The target was the transcriptional regulator MraZ from a Deltaproteobacteria bacterium.

Target sequence: MGNPAPANGMFRGNFEHVVDDKGRVAIPARFREALSGLHEERLVVTKFGHRGRRCLDAYPLGTWRRFERRILSKNRFHQRVIAFSNYYVGGAQECQLDGQGRILIPDDLRKYARLGRAAMFAGDIDKFRIWNTETWQEVFEKDEHFVLDNPELLAELEL

Starting minibinder sequence: MITLDELIDELEEVALKMIKAGKSKEEYQQALLDEFDKKLPDPDMMFFMAFINFLDYIEELAKKQ

Predicted structure:
């Protein structure tokens, strides 16, 4: 165990968990530690996508409320902000951790992300993503190839 | 073919000009959003999320003027 679950709720690592017949899935122990450090048992789950592949974004409730305020503060008359808000904020659903550290992922979100019997949880610092495991593997391989094939990108990031 | 980094650099110049000219938050955000749409008409969702962070940065920059 590297970094203990920090008080600021950092989510790191990739963890595969089984989704049961009712759509419940255990939140990874490392992520539950981060949520505990935030004193939070509620998540907001919404639709997301990367490289043309669908996934879910999951936020601790407090983190979500801060993000929601940021979006609502933007130019709400611009069509791109309107469309994004309808998709991301309008599609968001609150999920409660149960006594066994699981959440129920709503059926429409499971269908959106094409979740099967296995889901991959991927940390993203102050939130995390939930992927169909096969889809995640394809996206990760593309990201890996991009990084390894473009060493000049690392120099531009001063790494 | 523009990278997000290149677009952000260009948009920062636009924003600074508008802030120095006394443009409102609504005015410079509109211009920045229009330029983002023009330069990246089909952005990956991660690019748009990074752009939201950029708009926050510009807003903080404007407060220091």
């Amino acid at each position: 165990m590297g970094n203990p679950a920090p008080a600021n709720g950092m989510f790191r690592g990739n963890f595969e968990h089984v989704v049961d017949d009712k759509g419940r899935v255990a939140i990874p122990a490392r992520f539950r530690e981060a949520l505990s450090g935030l004193h939070e048992e509620r998540l907001v789950v919404t639709k997301f996508g990367h490289r043309g592949r669908r996934c879910l974004d999951a936020y601790p409730l407090g983190t979500w409320r801060r993000f929601e305020r940021r979006i609502l503060s933007k130019n709400r008359f611009h069509q791109r902000v309107i469309a994004f808000s309808n998709y991301y904020v309008g599609g968001a659903q609150e999920c409660q951790l149960d006594g066994q550290g699981r959440i129920l992922i709503p059926d429409d979100l499971r269908k959106y992300a094409r979740l099967g019997r296995a889901a991959m949880f991927a940390g993203d610092i102050d939130k995390f993503r939930i992927w169909n495991t096969e889809t995640w593997q394809e996206v990760f391989e593309k990201d890996e190839h991009f990084v390894l094939d473009n060493p000049e990108l690392l120099a531009e990031l001063e790494l | 073919m523009i990278t997000l980094d290149e677009l952000i650099d260009e948009l920062e110049e636009v924003a600074l000009k508008m802030i120095k000219a006394g443009k409102s938050k609504e005015e410079y955000q509109q211009a920045l959003l229009d330029e983002f749409d023009k330069k990246l008409p089909d952005p990956d969702m991660m690019f748009f999320m990074a752009f939201i962070n950029f708009l926050d940065y510009i807003e903080e920059l404007a407060k220091k003027q």

All structures and binding effects described here were computed, and none was tested experimentally.

## Mutant 1: L33G

L33G was predicted to be unfavorable for binding relative to the starting design, which served as the first reference (the best design so far). In the binder's second helix, L33 had rested against target H78 and V81. With glycine there, the complex could not be modeled reliably. Removing the side chain probably cost both hydrophobic contact and helix stability, and the reference was kept.

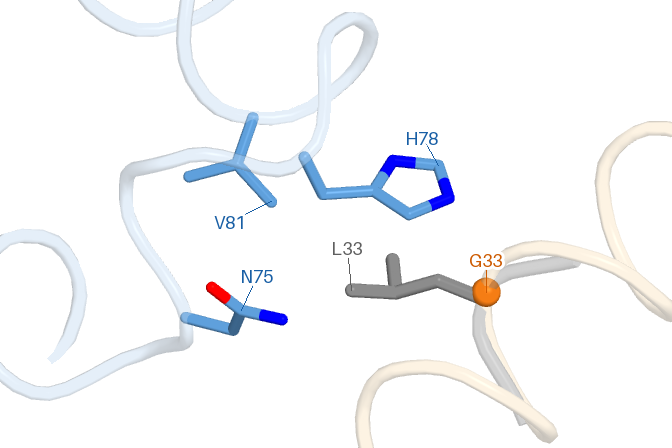
The L33G site beside target N75, H78 and V81, with the old side chain in gray, the new residue in orange and target residues in blue. In every panel, a dashed line is a polar contact in that particular model; only those that persist from model to model count as bonds in the text.

## Mutant 2: D37F

The bottom line on D37F was improved predicted binding. D37, in helix 2, had lain against target R80 and formed a salt bridge with it. Phenylalanine gave up the charge pairing but packed against both H78 and R80. An aromatic face can stack on histidine and arginine, which may have been worth more than the salt bridge.

Binder F36, P43 and F48 lost their packing against R80, while binder M45 reached target Y88. This mutant became the reference.

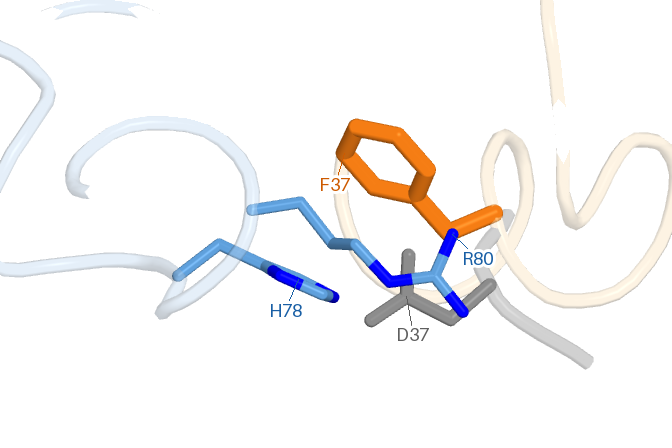
D37F shown with target H78 and R80.

## Mutant 3: E26D and Q29M

The E26D/Q29M mutant was predicted to outperform the reference by a wide margin. Both replacements lay in helix 2. The shorter D26 kept the glutamate's salt bridge to target R76 and its contact with F77. Q29 had only grazed target K74, whereas M29 settled against K74 and F77. Binder F48 also gained contact with target I71, and binder D44 lost a hydrogen bond to the backbone of target R51.

Methionine's flexible, nonpolar chain suits an aromatic ring and the hydrocarbon stem of a lysine, offering a plausible explanation. Neither replacement was tried alone, however, so the gain belonged to the pair. Both were carried into the new reference.

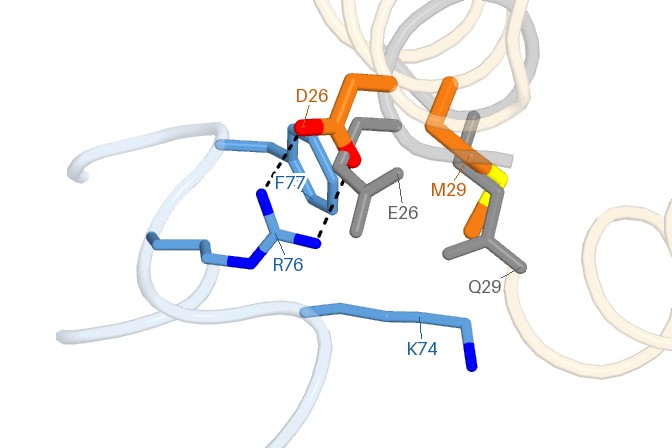
E26D and Q29M shown with target K74, R76 and F77.

## Mutant 4: M46Y

For M46Y, predicted affinity showed no real departure from the reference. Like the methionine before it, this helix 3 tyrosine packed against target F48 and H50. It added a backbone-to-backbone hydrogen bond with target G49, and binder D44 regained its bond to R51. The site apparently had room for a ring without rewarding it, and M46 was retained.

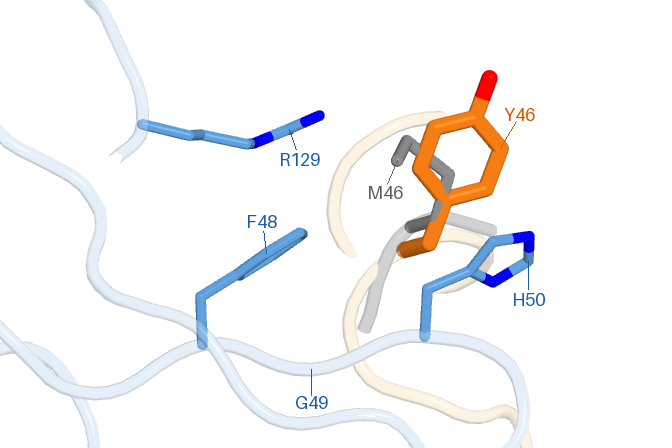
M46Y shown with target F48, G49, H50 and R129.

## Mutant 5: M45F

With M45F, the modeled interface bound less well. M45, in helix 3, had nestled among target F48, F84, Y87 and Y88. Phenylalanine kept the first three and touched G49, but no longer reached Y88. Elsewhere, binder N53 gained a hydrogen bond to target R70, and binder Q30 lost its packing on target F77.

A flexible methionine probably followed the contours of this aromatic cluster better than a rigid ring could. The reference was unchanged.

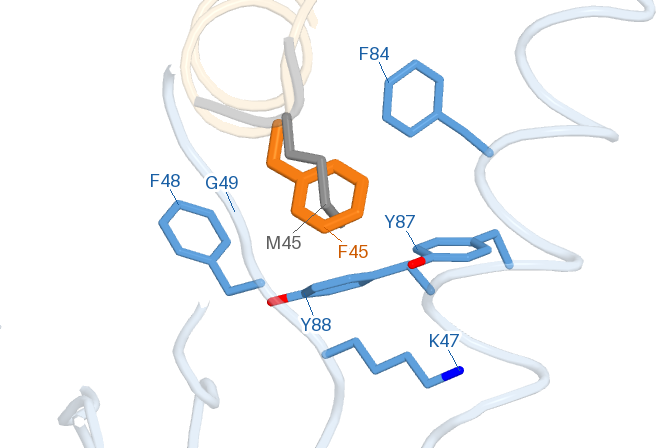
M45F shown with target F48, G49, F84, Y87 and Y88.

## Mutant 6: D34A and E59K

Binding of the D34A/E59K mutant was predicted to be weaker than that of the reference. D34, in helix 2, had made only glancing contact with target F77 and H78, and alanine merely brushed H78. In helix 3, E59 had sat just within reach of target K74, so lysine brought two positive charges together. Binder K25 also came close to the like-charged target R76, and binder Q30 lost a hydrogen bond to the backbone of target F77.

Repulsion may have contributed, but its effect could not be separated from that of removing the aspartate. Neither replacement was kept.

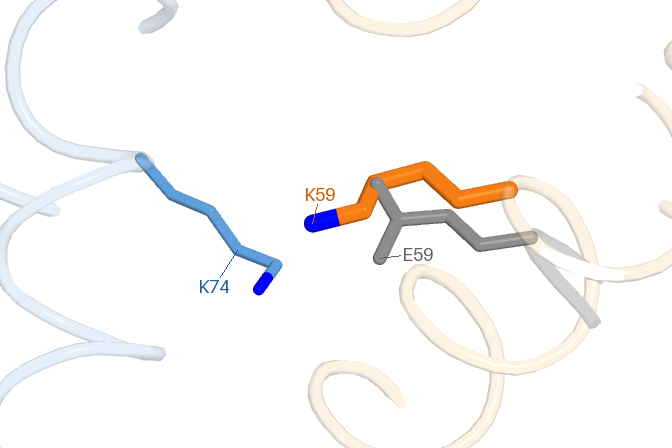
E59K shown with target K74.

## Mutant 7: E59I

E59I had essentially no effect on predicted binding. The glutamate's faint contact with target K74 disappeared, and isoleucine found no lasting partner. Binder D44 and N53 gained hydrogen bonds to target R51 and R70, respectively, while binder Q30 slipped off target F77.

The acid at position 59 thus seemed dispensable, suggesting that its loss alone did not explain the previous mutant's decline. E59 stayed in the reference.

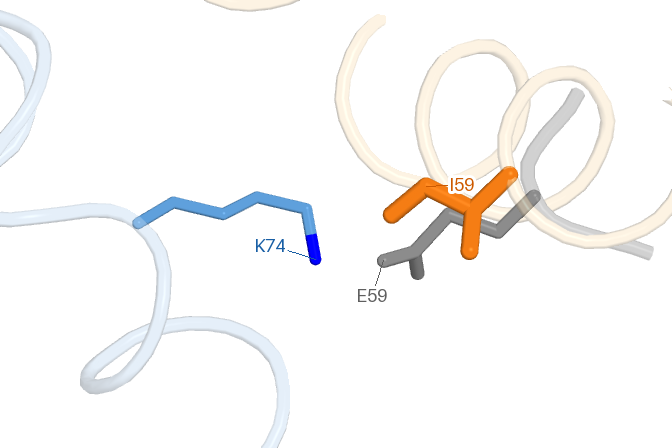
E59I shown with target K74.

## Mutant 8: D5E

The computed verdict on D5E was that binding was unaffected. D5, in the binder's first helix, lay near the similarly negative target E156, and so did the glutamate that replaced it. Lengthening the side chain left that charge mismatch in place, consistent with the flat result. The replacement was not adopted.

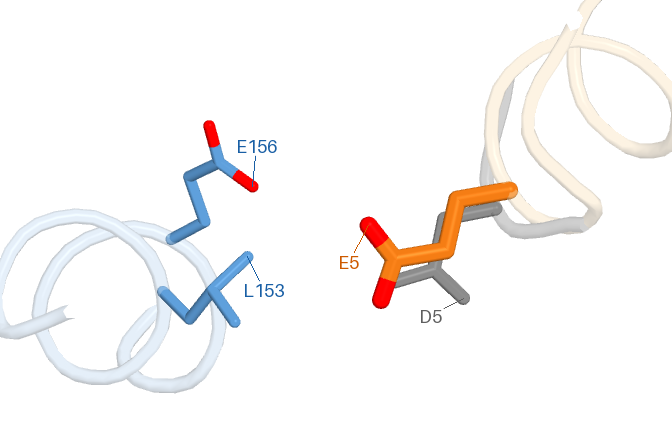
D5E shown with target L153 and E156.

## Mutant 9: M29E and M46W

The M29E/M46W mutant fell far short of the reference in predicted binding. At position 29, glutamate exchanged methionine's packing against target K74 and F77 for a salt bridge with K74. At position 46, tryptophan preserved the contacts with target F48 and H50 and extended to L157. Binder K25 also ended up near the like-charged K74.

Since position 46 had tolerated tyrosine, the lost nonpolar cover on F77 was a reasonable suspect. Tryptophan is larger still, though, and neither replacement was isolated. Both methionines were retained.

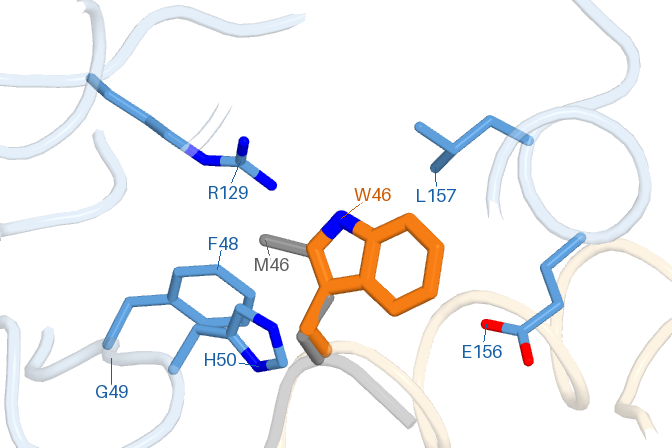
M46W shown with target F48, H50, L157 and nearby residues.

## Mutant 10: I52W

I52W brought a large decline in predicted affinity. I52, in helix 3, had packed against target I71. Tryptophan spread across target F67, I71, K74, V81 and F84, but binder F48 lost its contacts with I71 and V81.

The bulky indole appeared to compete with its own neighbor for the same hydrophobic surface. Touching more of the target evidently did not make up for disturbing the existing fit, and I52 was kept.

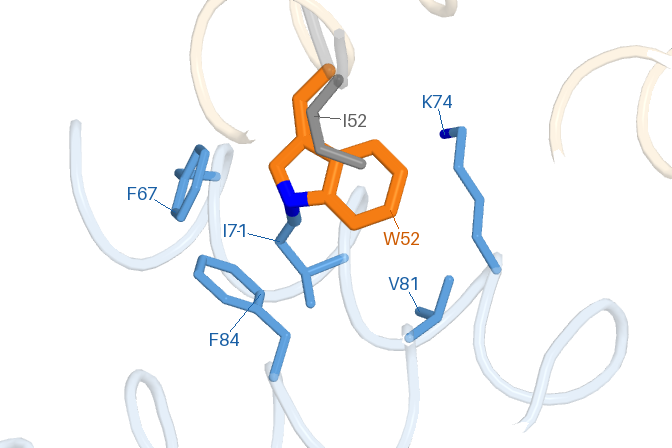
I52W shown with target F67, I71, K74, V81 and F84.

## Mutant 11: P41I and E59R

The P41I/E59R mutant was predicted to bind much worse. P41, in the loop between helices 2 and 3, had hydrogen-bonded through its backbone to target R80, while E59 had lightly touched target K74. No dependable binding arrangement emerged for the mutant, so its new contacts were unknown.

Losing proline may have loosened the loop, and arginine may have been repelled by K74, as suspected for lysine at that position. These possibilities could not be distinguished, and the reference stood.

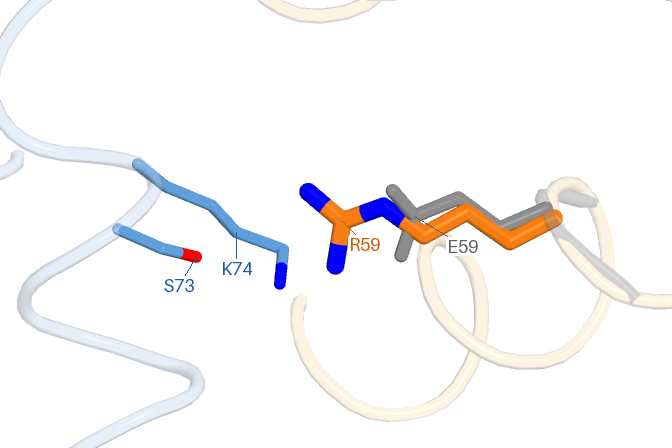
E59R shown with target S73 and K74, with the mutant overlaid on the earlier design's pose.

## Mutant 12: F37Y

Predicted binding of the F37Y mutant was weaker than that of the reference. Tyrosine packed against target H78 and R80 just as phenylalanine had. Binder N53 gained a hydrogen bond to target R70, and binder Q30 lost its packing on target F77.

These contacts did not clearly explain the decline. One possibility was that the added hydroxyl lost access to water without finding a partner. F37 was retained.

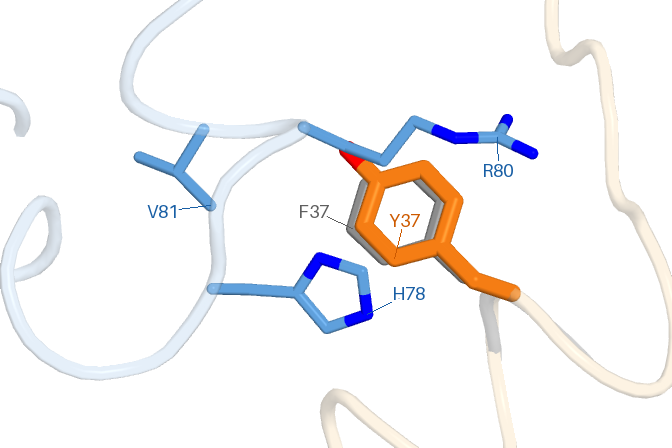
F37Y shown with target H78, R80 and V81.

## Mutant 13: F37Y and L55W

Together, F37Y and L55W were predicted to be strongly unfavorable. Y37 again contacted target H78 and R80. L55, in helix 3, had rested on target K74, and tryptophan reached beyond it to F77 and V81. Meanwhile, binder Q30 lost its packing and hydrogen bond with F77, binder F48 left target I71, and binder K25 approached the positive target R76.

The drop exceeded that of F37Y alone, suggesting an added penalty from L55W, perhaps because it disturbed the neighboring packing. Neither replacement was carried forward.

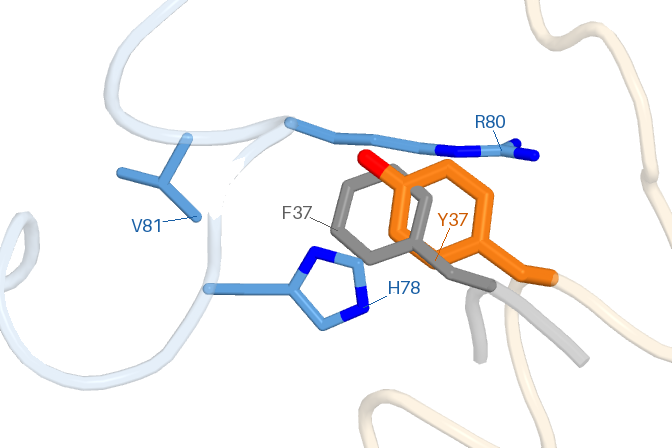
The F37Y replacement of the double mutant shown with target H78, R80 and V81.

## Mutant 14: L55F

For L55F, the prediction came down to much poorer binding. Phenylalanine still lay against target K74, as leucine had. Binder L33 picked up target V81, and binder Q30 lost its packing on target F77.

Such modest contact changes did not account for so large a drop. Taken with the tryptophan mutant, the result suggested that position 55 accommodated leucine better than an aromatic ring. L55 remained.

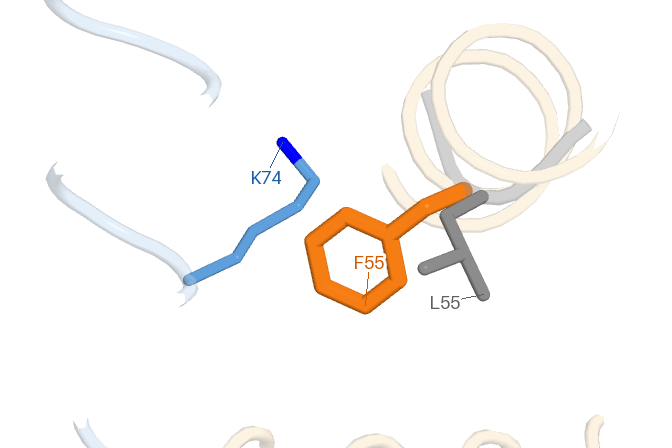
L55F shown with target K74.

## Mutant 15: N53D

The N53D mutant outperformed the reference in modeled binding. N53, in helix 3, had no stable target contact in the reference, although it had hydrogen-bonded to target R70 in several other models. Aspartate formed a salt bridge with R70. Adding a negative charge with almost no change in size probably secured this interaction without crowding its neighbors.

Binder L33 also gained contact with target V81, and binder K25 settled on target F77 near the like-charged R76, while binder Q30 lost its hydrogen bond to the F77 backbone. This mutant became the reference.

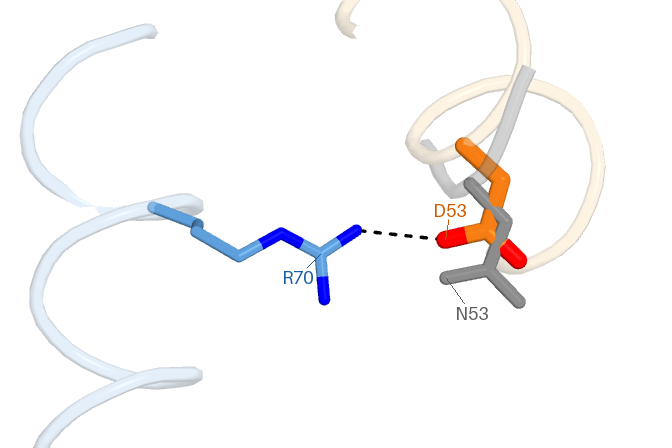
N53D shown with target R70.

## Mutant 16: K25E

Predicted affinity with K25E stayed about level with the reference. In helix 2, glutamate replaced the lysine's like-charge approach to target R76 with a salt bridge and kept the packing against F77.

The contacts did not explain why better charge matching brought no gain, although binder D26 already paired with R76 and another acid may have been redundant. K25 was kept.

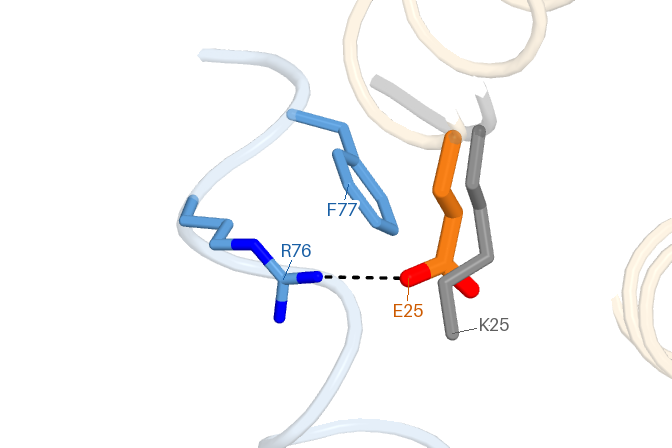
K25E shown with target R76 and F77.

## Mutant 17: K25E and M49K

For the K25E/M49K mutant, the modeled interface bound far worse. E25 again paired with target R76 and touched F77. M49, in helix 3, had packed among target F48, F67, F84 and Y88. Lysine kept F67 and Y88 but lost F48 and F84, forming a salt bridge with target D57 and a hydrogen bond with Y59 while approaching the positive K127. Binder E59 also gained a salt bridge with target K74.

Because K25E alone was neutral, M49K was the likely cause. The new polar bonds probably could not repay the cost of placing a charge in an aromatic pocket and losing part of its packing. Both replacements were discarded.

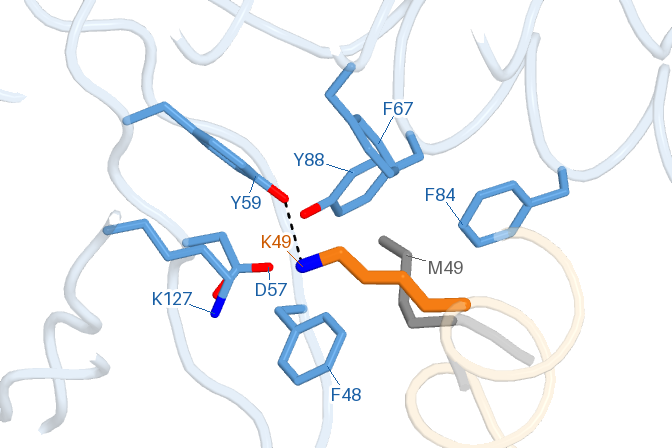
M49K shown with target F48, D57, Y59, F67, F84, Y88 and K127.

## Final design

The best design overall was mutant 15, carrying E26D, Q29M, D37F and N53D. It was predicted to bind far better than the starting design, and its interface was modeled with confidence.

Final sequence: MITLDELIDELEEVALKMIKAGKSKDEYMQALLDEFFKKLPDPDMMFFMAFIDFLDYIEELAKKQ

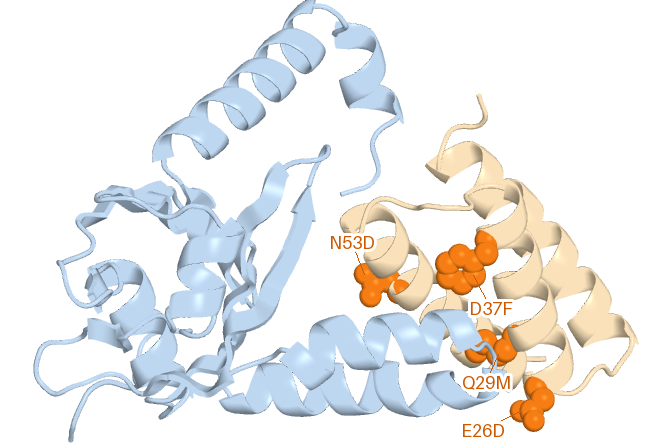
The final complex, with the target in pale blue, the binder in pale orange and side chains that differ from the start as orange spheres.

## What the predictions favored

The predictions favored a closely fitted hydrophobic core on binder helix 3. Flexible methionines at 45 and 49 suited the target's aromatic cluster of F48, F67, F84, Y87 and Y88. Beside them, binder F48 covered target V81 and F84, and the aliphatic I52 and L55 lay along target I71 and K74. Position 46 accepted methionine or tyrosine against target F48 and H50.

On helix 2, the favored design placed nonpolar side chains over target F77, H78, R80 and V81: methionine at 29, leucine at 33 and phenylalanine at 37. Around this core, binder D26, D53 and D56 paired with target R76, R70 and K74. Of these acids, only D53 was shown by a single replacement to improve the prediction.

The predictions argued against aromatic replacements at 45, 52 and 55, glycine at 33, tyrosine at 37 and lysine at 49. Glutamate at 29, a positive charge at 59 and loss of D34 or P41 also warranted caution, though each was seen only in a double mutant. Extra contacts or salt bridges were no guarantee of better predicted binding, especially when they displaced existing hydrophobic packing.